# Reading a nanobody's interface with HUA2, mutation by mutation

The target sequence comes from Arabidopsis thaliana ENHANCER OF AG-4 protein 2 (HUA2): EAAISRDAFEGMLETLSRTRESIGRATRLAIDCAKYGLASEVVELLIRKLESESHFHRKVDLFFLVDSITQHSHSQKGIAGASYVPTVQAALPRLLGAAAPPGTGASDNRRKCLKVLKLWLERKVFPESLLRRYIDDIRASG

The starting binder is a nanobody of 123 residues: EVQLVESGGGLVQPGGSLRLSCAASGFTFSSYEMSWVRQAPGKGLEWIGTIYSGYRKDYNPSLKSLVTISRDNSKNTLYLQMNSLRAEDTATYYCAAGSTNYQEFMESGTDYWGQGTTVTVSS

Predicted starting complex, target first:
């Protein structure tokens, strides 16, 4: 049920790593949450976790999870749980601001987030003009 | 240089069991996650399951009760045990290998694949 799925996802974020296994498990939980109409709550949890995270490598792991959820939702057009694309699109300023902040300490973060944005551009996950603007913004802040 | 060779396919009667093997070479087997995927005639690819470098496993929920994936890192070999086989399990079965690192997978988008081994379930 909805509360159990949300709690499972939140717990998975605590042990998230950059492996395909870890990100894949968390992605499946996120998709389950969306089946109960919780896509916005999941994205808000991701934003809050990103904003509160003090370790730059953990921020990258979390943003890779955002990528995994987004691309899974995009590829599954018309399927239950496909609501993540518009929800993530609306949250991109906060997600990117937290994951790829300006400053010399986060240069690796910005580079990795740029790779994700370029993939989204190639795969037409979000409108081209939107993605190009974010890409330009991140390049200028570095 | 990377090579994945499936074996163990063949004709089996309904209700029977079959164990498929995938011999791997050309990469550090223990560092890769390994998957089984099948394709029934005229159908698309259907993921069966993945076994990770730490031996944890994920299965396609619709197949979980019918299959067991295992690996022997000392022999560079992946296994698929199938039980209670039915006609709908007739397919070509492929093994696939991919990096455990999400960034490498994301950037390349490509796993290595074997040639497949055919299983036919028929009376």
């Amino acid at each position: 049920e909805a509360a159990i799925s949300r709690d499972a996802f939140e717990g998975m974020l605590e042990t998230l790593s950059r492996t395909r296994e870890s990100i894949g498990r968390a992605t499946r939980l996120a998709i389950d949450c969306a089946k109960y109409g919780l896509a916005s709550e999941v994205v808000e949890l991701l934003i809050r976790k990103l904003e509160s995270e003090s370790h730059f490598h953990r921020k990258v792991d979390l943003f890779f999870l955002v990528d995994s959820i987004t691309q899974h939702s995009h590829s599954q057009k018309g399927i239950a749980g496909a609501s993540y694309v518009p929800t993530v699109q609306a949250a991109l300023p906060r997600l990117l601001g937290a994951a790829a902040p300006p400053g010399t300490g986060a240069s690796d973060n910005r580079r990795k987030c740029l790779k994700v944005l370029k993939l989204w551009l190639e795969r037409k996950v979000f409108p081209e003009s939107l993605l190009r603007r974010y890409i330009d913004d991140i390049r200028a802040s570095g | 240089e990377v090579q994945l060779v499936e074996s163990g396919g063949g004709l089996v009667q309904p209700g029977g069991s079959l164990r498929l093997s995938c011999a791997a070479s050309g990469f550090t087997f223990s560092s890769y996650e390994m998957s089984w995927v099948r394709q029934a005639p005229g159908k698309g690819l259907e993921w069966i399951g993945t076994i990770y470098s730490g031996y944890r496993k994920d299965y396609n929920p619709s197949l979980k009760s019918l299959v067991t994936i295992s690996r022997d890192n000392s022999k560079n070999t992946l296994y698929l045990q199938m039980n209670s086989l039915r006609a709908e399990d007739t397919a070509t079965y492929y093994c696939a290998a991919g990096s455990t690192n999400y960034q490498e997978f994301m950037e390349s988008g490509t796993d290595y694949w074997g040639q497949g081994t055919t299983v036919t379930v028929s009376s």

The site on the target is mostly helical. One stretch supplies Arg18, Arg20, Glu21, Ile23, Arg25 and Arg28, another Phe64, Asp67 and Ser68, and a third Lys112, Lys115, Val116 and Leu119. The nanobody meets them with its three binding loops, CDR1, CDR2 and CDR3. Numbering runs sequentially along each chain and follows no antibody scheme.

All structures and effects on binding described here are computed predictions, not laboratory measurements. Each step mutates the best design so far, called the template, and is compared with it.

## 1. Position 56

Does asparagine in place of Arg56 give the target a stronger partner? No, the prediction is for an equivalent one.

In CDR2, Arg56 forms a salt bridge with target Glu21 but sits near the like charges of target Arg25 and Arg28. Asparagine hydrogen-bonds to the same glutamate without carrying a charge, so losing an attraction and a repulsion together may even out. The template keeps arginine.

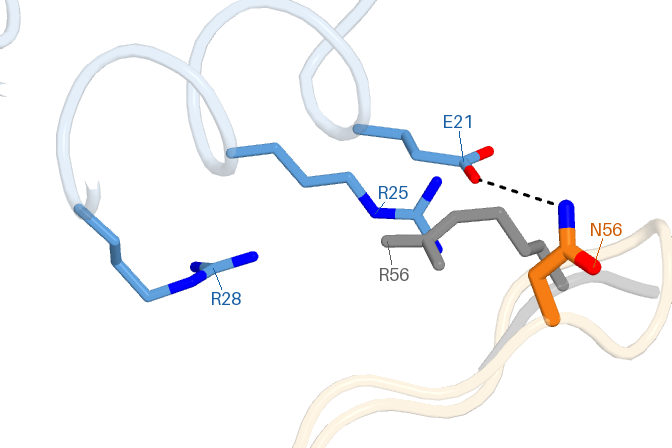
Asparagine (new, orange) in place of binder Arg56 (old, gray), with target Glu21, Arg25 and Arg28 in blue. In every panel, a dashed line is a polar contact in that particular model; only those that persist from model to model count as bonds in the text.

## 2. Position 99

Is it fair to say that tyrosine in place of Ser99 outperforms the template? No, predicted performance is on par.

This CDR3 serine has a backbone hydrogen bond with target Arg20, which tyrosine only grazes. Binder Glu33 also loses its salt bridge to that arginine, though new packing against target Thr19 and Asp67 may compensate. The mutation is set aside.

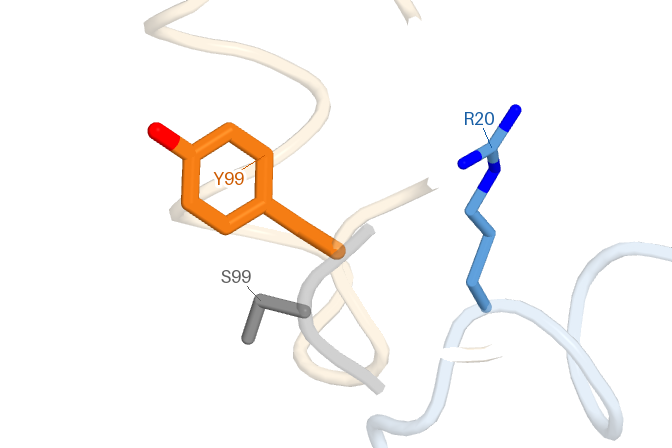
Tyrosine in place of binder Ser99, beside target Arg20.

## 3. Position 103

Does glutamate in place of Gln103 favor or disfavor binding? In the model, it does neither.

The CDR3 glutamine rests against target Phe64 and Lys112. Glutamate keeps those contacts and adds salt bridges to target Lys112 and Lys115. However, binder Tyr102 loses its packing with target Arg18 and Arg20, which may offset the attractive charge pairing. The template is unchanged.

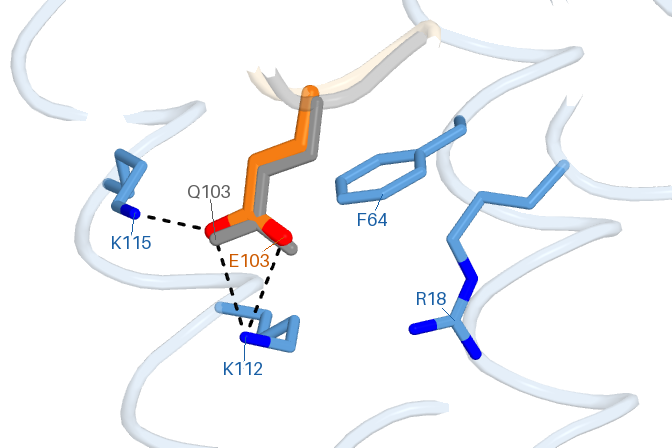
Glutamate in place of binder Gln103, with target Arg18, Phe64, Lys112 and Lys115.

## 4. Position 99

Does proline in place of Ser99 reduce affinity for the target? No, predicted affinity increases.

The backbone hydrogen bond with target Arg20 is present before and after, so the contacts do not explain the gain. Proline restricts backbone motion and may hold CDR3 in a suitable shape. Pro99 joins the template.

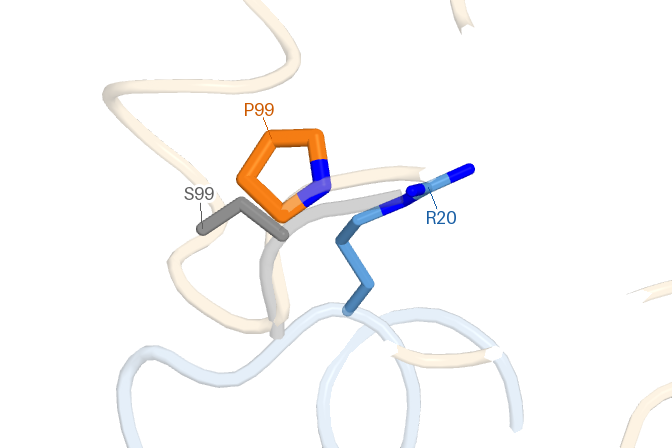
Proline in place of binder Ser99, beside target Arg20.

## 5. Positions 100 and 103

Do leucine in place of Thr100 and methionine in place of Gln103 make a stronger partner? No, the model predicts a far weaker one.

In the template's CDR3, Thr100 touches target Thr19 and pairs backbone to backbone with target Arg20, while Gln103 lies against target Phe64 and Lys112. The variant cannot be placed reliably on the target, so its contacts are unknown. Both mutations remove polar groups, but neither can be blamed alone, and both are dropped.

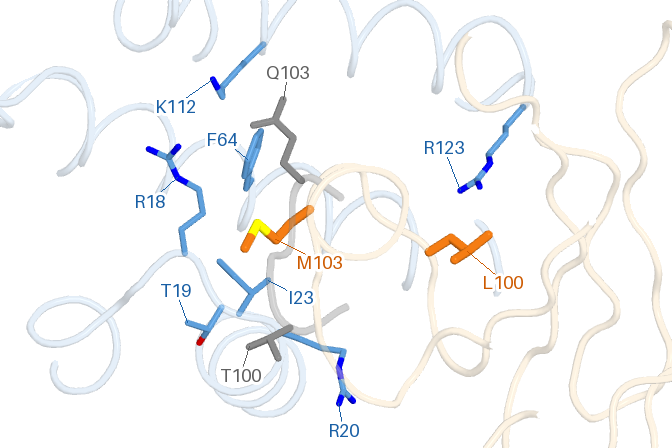
Leucine in place of binder Thr100 and methionine in place of Gln103, with target residues including Thr19, Arg20, Phe64 and Lys112.

## 6. Positions 103 and 110

Does a variant with glutamate in place of Gln103 and tyrosine in place of Thr110 outperform the template? Yes, it is predicted to bind better.

Binder Glu103 again bridges to target Lys112 and Lys115. Farther along CDR3, Tyr110 brushes target Arg20, whereas threonine has no stable contact. That arginine gains packing from binder Tyr52 but loses salt bridges with binder Glu33 and Asp111. Glutamate alone is neutral on the earlier template and Tyr110 is never tried alone, so the credit cannot be divided. Both are carried forward.

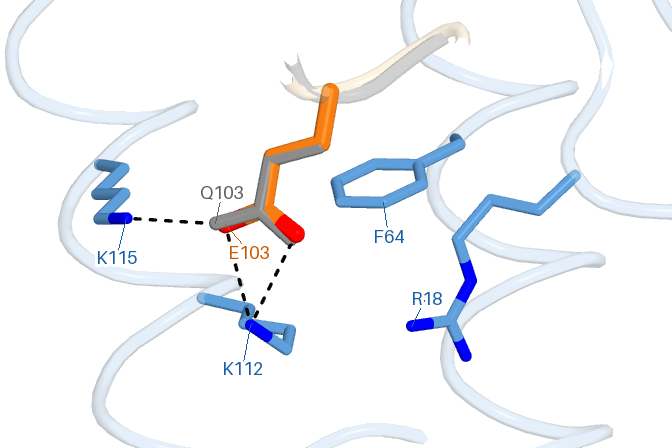
Glutamate in place of binder Gln103, among target Arg18, Phe64, Lys112 and Lys115.

## 7. Position 33

Does serine in place of Glu33 help or hinder binding? It is predicted to do neither.

In this template, the CDR1 glutamate leans on target Arg20 without a salt bridge. The shorter serine scarcely reaches it, while new bonds elsewhere, including a salt bridge from binder Asp58 to target Arg25, may make up the difference. Serine is not adopted.

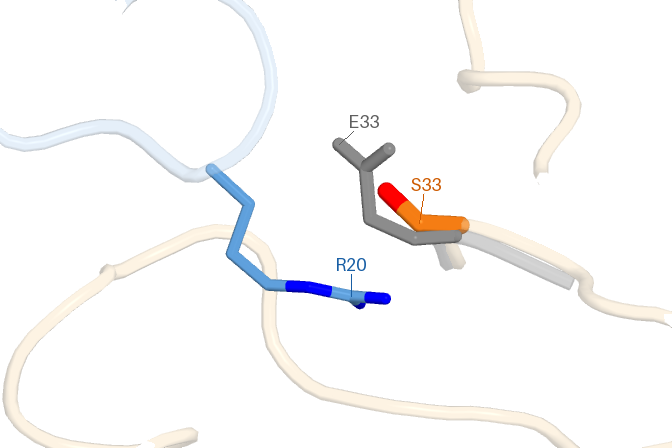
Serine in place of binder Glu33, with target Arg20.

## 8. Position 33

Does asparagine in place of Glu33 lower affinity? No, computed affinity rises.

Both side chains lie against target Arg20, and no other contact changes, leaving the cause unclear. Perhaps asparagine keeps the reach that serine lacks while avoiding the cost of partly burying a charge. Asn33 enters the template.

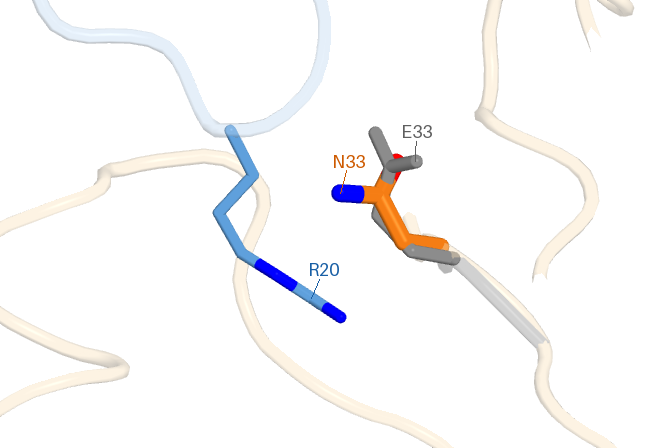
Asparagine in place of binder Glu33, with target Arg20.

## 9. Positions 98, 100 and 110

Does the target get a stronger partner from tryptophan in place of Gly98, tryptophan in place of Thr100 and arginine in place of Tyr110? No, a much weaker one is predicted.

Within CDR3, Trp98 presses on target Arg20, which glycine only skims, and Trp100 keeps its backbone bond while meeting target Thr19. Arg110 finds no lasting partner. Binder Asn33 and Tyr52 both lose their packing with target Arg20, suggesting crowding, although an added positive charge near that arginine could also hurt. All three mutations are discarded.

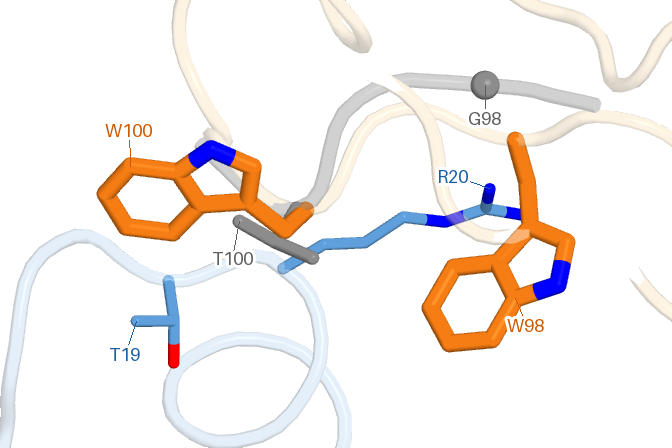
Tryptophans in place of binder Gly98 and Thr100, with target Thr19 and Arg20.

## 10. Position 57

Is it true that methionine in place of Lys57 outperforms the template? No, the two are level in predicted binding.

Neither residue makes a steady target contact from this CDR2 position. Elsewhere, binder Glu103 gains a salt bridge to target Arg18 and binder Glu107 loses packing with target Lys115, with no evident net effect. Lysine stays.

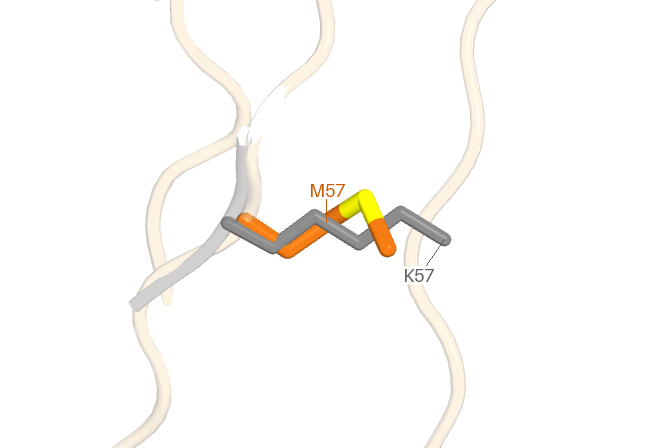
Methionine in place of binder Lys57, with no target residue near enough to draw.

## 11. Position 102

Does tryptophan in place of Tyr102 favor or disfavor binding? The model indicates that it disfavors binding.

This CDR3 tyrosine nestles among target Arg18, Ile23, Phe64 and Ser68, hydrogen-bonding to target Asp67 and the backbone of target Ser68. Tryptophan preserves much of this, but loses the bond to the serine and shifts its packing from target Arg18 to Arg20. A hydroxyl can both donate and accept hydrogen bonds, while tryptophan's ring NH only donates, so tyrosine probably suits this partly polar niche better. It remains in the template.

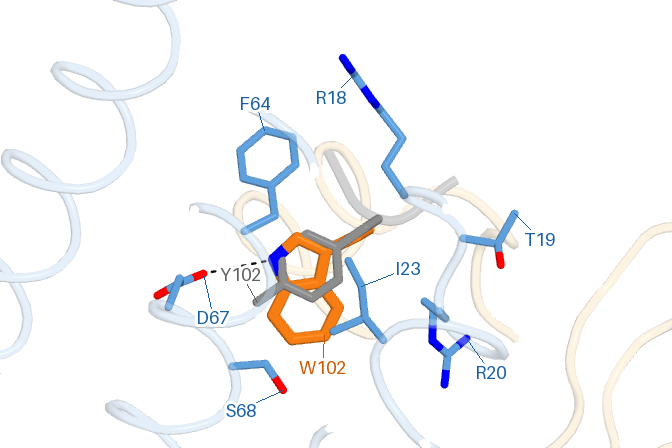
Tryptophan in place of binder Tyr102, with target residues including Ile23, Phe64, Asp67 and Ser68.

## 12. Position 57

Does leucine in place of Lys57 reduce affinity? No, predicted affinity holds steady.

Like lysine and methionine, leucine makes no persistent contact here, and the rest of the interface is unchanged. This side chain appears to matter little for binding, and the template stays as it is.

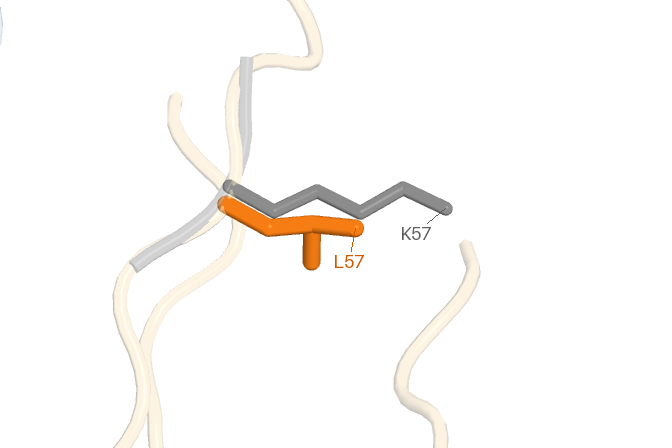
Leucine in place of binder Lys57, with no target residue within drawing range.

## 13. Positions 54 and 98

Do lysine in place of Gly54 and tryptophan in place of Gly98 yield a stronger partner? No, the modelled partner is far weaker.

In CDR2, Lys54 loses glycine's faint contact with target Glu21. Trp98 again settles against target Arg20, which loses packing from binder Asn33 and Tyr52 and its hydrogen bond with binder Pro99. The resemblance to step 9 casts suspicion on bulk at position 98, though Trp98 is never tested alone. Neither mutation is kept.

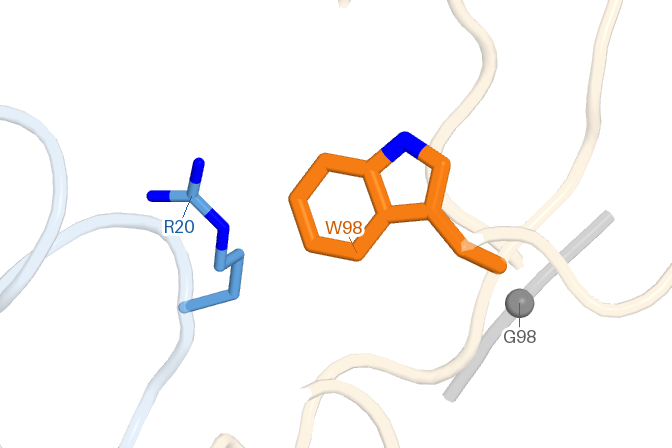
Tryptophan in place of binder Gly98, beside target Arg20.

## 14. Positions 55, 56 and 106

Does a variant with glycine in place of Tyr55, serine in place of Arg56 and leucine in place of Met106 outperform the template? Yes, its predicted binding is better.

CDR2 now engages target Glu21 more fully: Ser56 hydrogen-bonds to it through side chain and backbone, Gly54 adds a backbone bond, and Gly55 makes a light contact that tyrosine lacks. The like-charge pairing with target Arg25 also disappears. In CDR3, Leu106 retains methionine's contact with target Phe64 but not those with target Val116 and Leu119.

Smaller residues may let CDR2 fit more closely, since removing the charge alone brings no gain in step 1. The three effects cannot be separated, and all three mutations join the template.

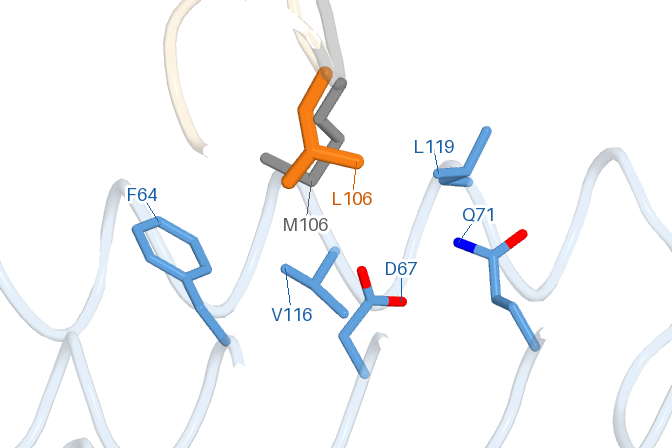
Leucine in place of binder Met106, with target residues including Phe64, Val116 and Leu119.

## 15. Positions 52 and 102

Do glutamate in place of Tyr52 and isoleucine in place of Tyr102 help or hinder binding? They are predicted to hinder it severely.

Binder Tyr52 lies across target Arg20 and Glu21, and binder Tyr102 fills the niche beside target Phe64. The variant has no trustworthy bound arrangement to inspect. Glutamate might repel target Glu21, and isoleucine lacks tyrosine's ring and hydroxyl, so either could contribute. Both tyrosines stay.

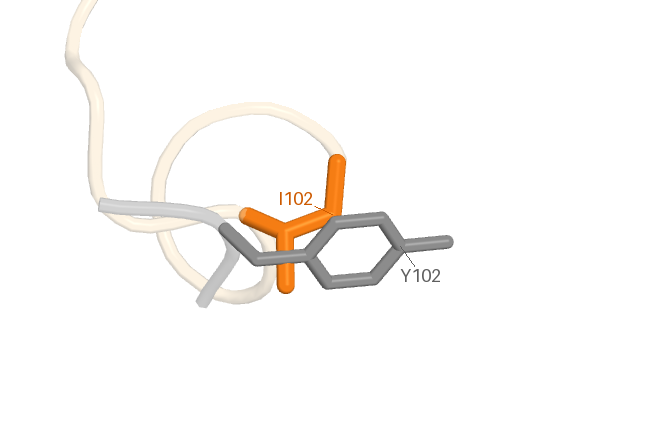
Isoleucine in place of binder Tyr102, with the old binder laid onto the new pose.

## 16. Position 103

Does tyrosine in place of Glu103 reduce affinity? Yes, predicted affinity falls sharply.

The template's glutamate forms salt bridges with target Arg18 and Lys112 and touches target Phe64. With tyrosine, the model cannot place the binder confidently. Lost charge is unlikely to be the whole reason, because neutral glutamine serves about as well as glutamate in step 3, so the ring may be too bulky. Glutamate is retained.

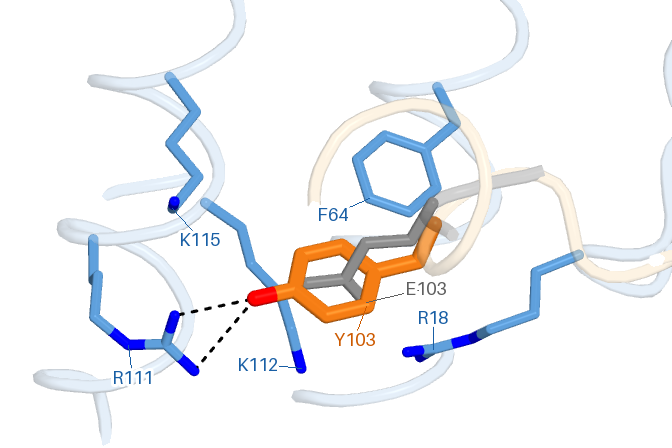
Tyrosine in place of binder Glu103, with target Arg18, Phe64, Arg111, Lys112 and Lys115.

## What this target wants from a binder

The best design in the series comes from step 14: EVQLVESGGGLVQPGGSLRLSCAASGFTFSSYNMSWVRQAPGKGLEWIGTIYSGGSKDYNPSLKSLVTISRDNSKNTLYLQMNSLRAEDTATYYCAAGPTNYEEFLESGYDYWGQGTTVTVSS

It differs from the start by Asn33, Gly55, Ser56, Pro99, Glu103, Leu106 and Tyr110. Its predicted binding is far better, and its interface is modelled with confidence.

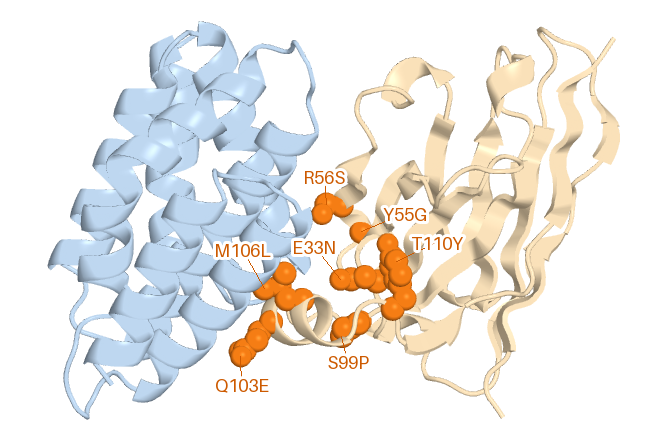
The final complex, with the target pale blue, the binder pale orange and side chains that differ from the start as orange spheres.

In CDR3, the predictions favor tyrosine at 102, combining aromatic packing with hydrogen bonds to target Asp67 and Ser68. They favor a polar glutamate or glutamine at 103. The best design also sets hydrophobic Leu106 against target Phe64 and acidic Glu107 against target Lys115.

Around target Arg20, the favored arrangement has packing from binder Asn33, Tyr52 and Phe105, with backbone bonds from Pro99 and Thr100. In CDR2, it has small residues at 54 to 56 beside target Glu21, and Asp58 paired with target Arg28. Binder position 57 tolerates both substitutions tried.

The predictions argue against tryptophan at 102, tyrosine at 103, and combinations that put tryptophan at 98, make both 100 and 103 hydrophobic, or remove the tyrosines at 52 and 102 together.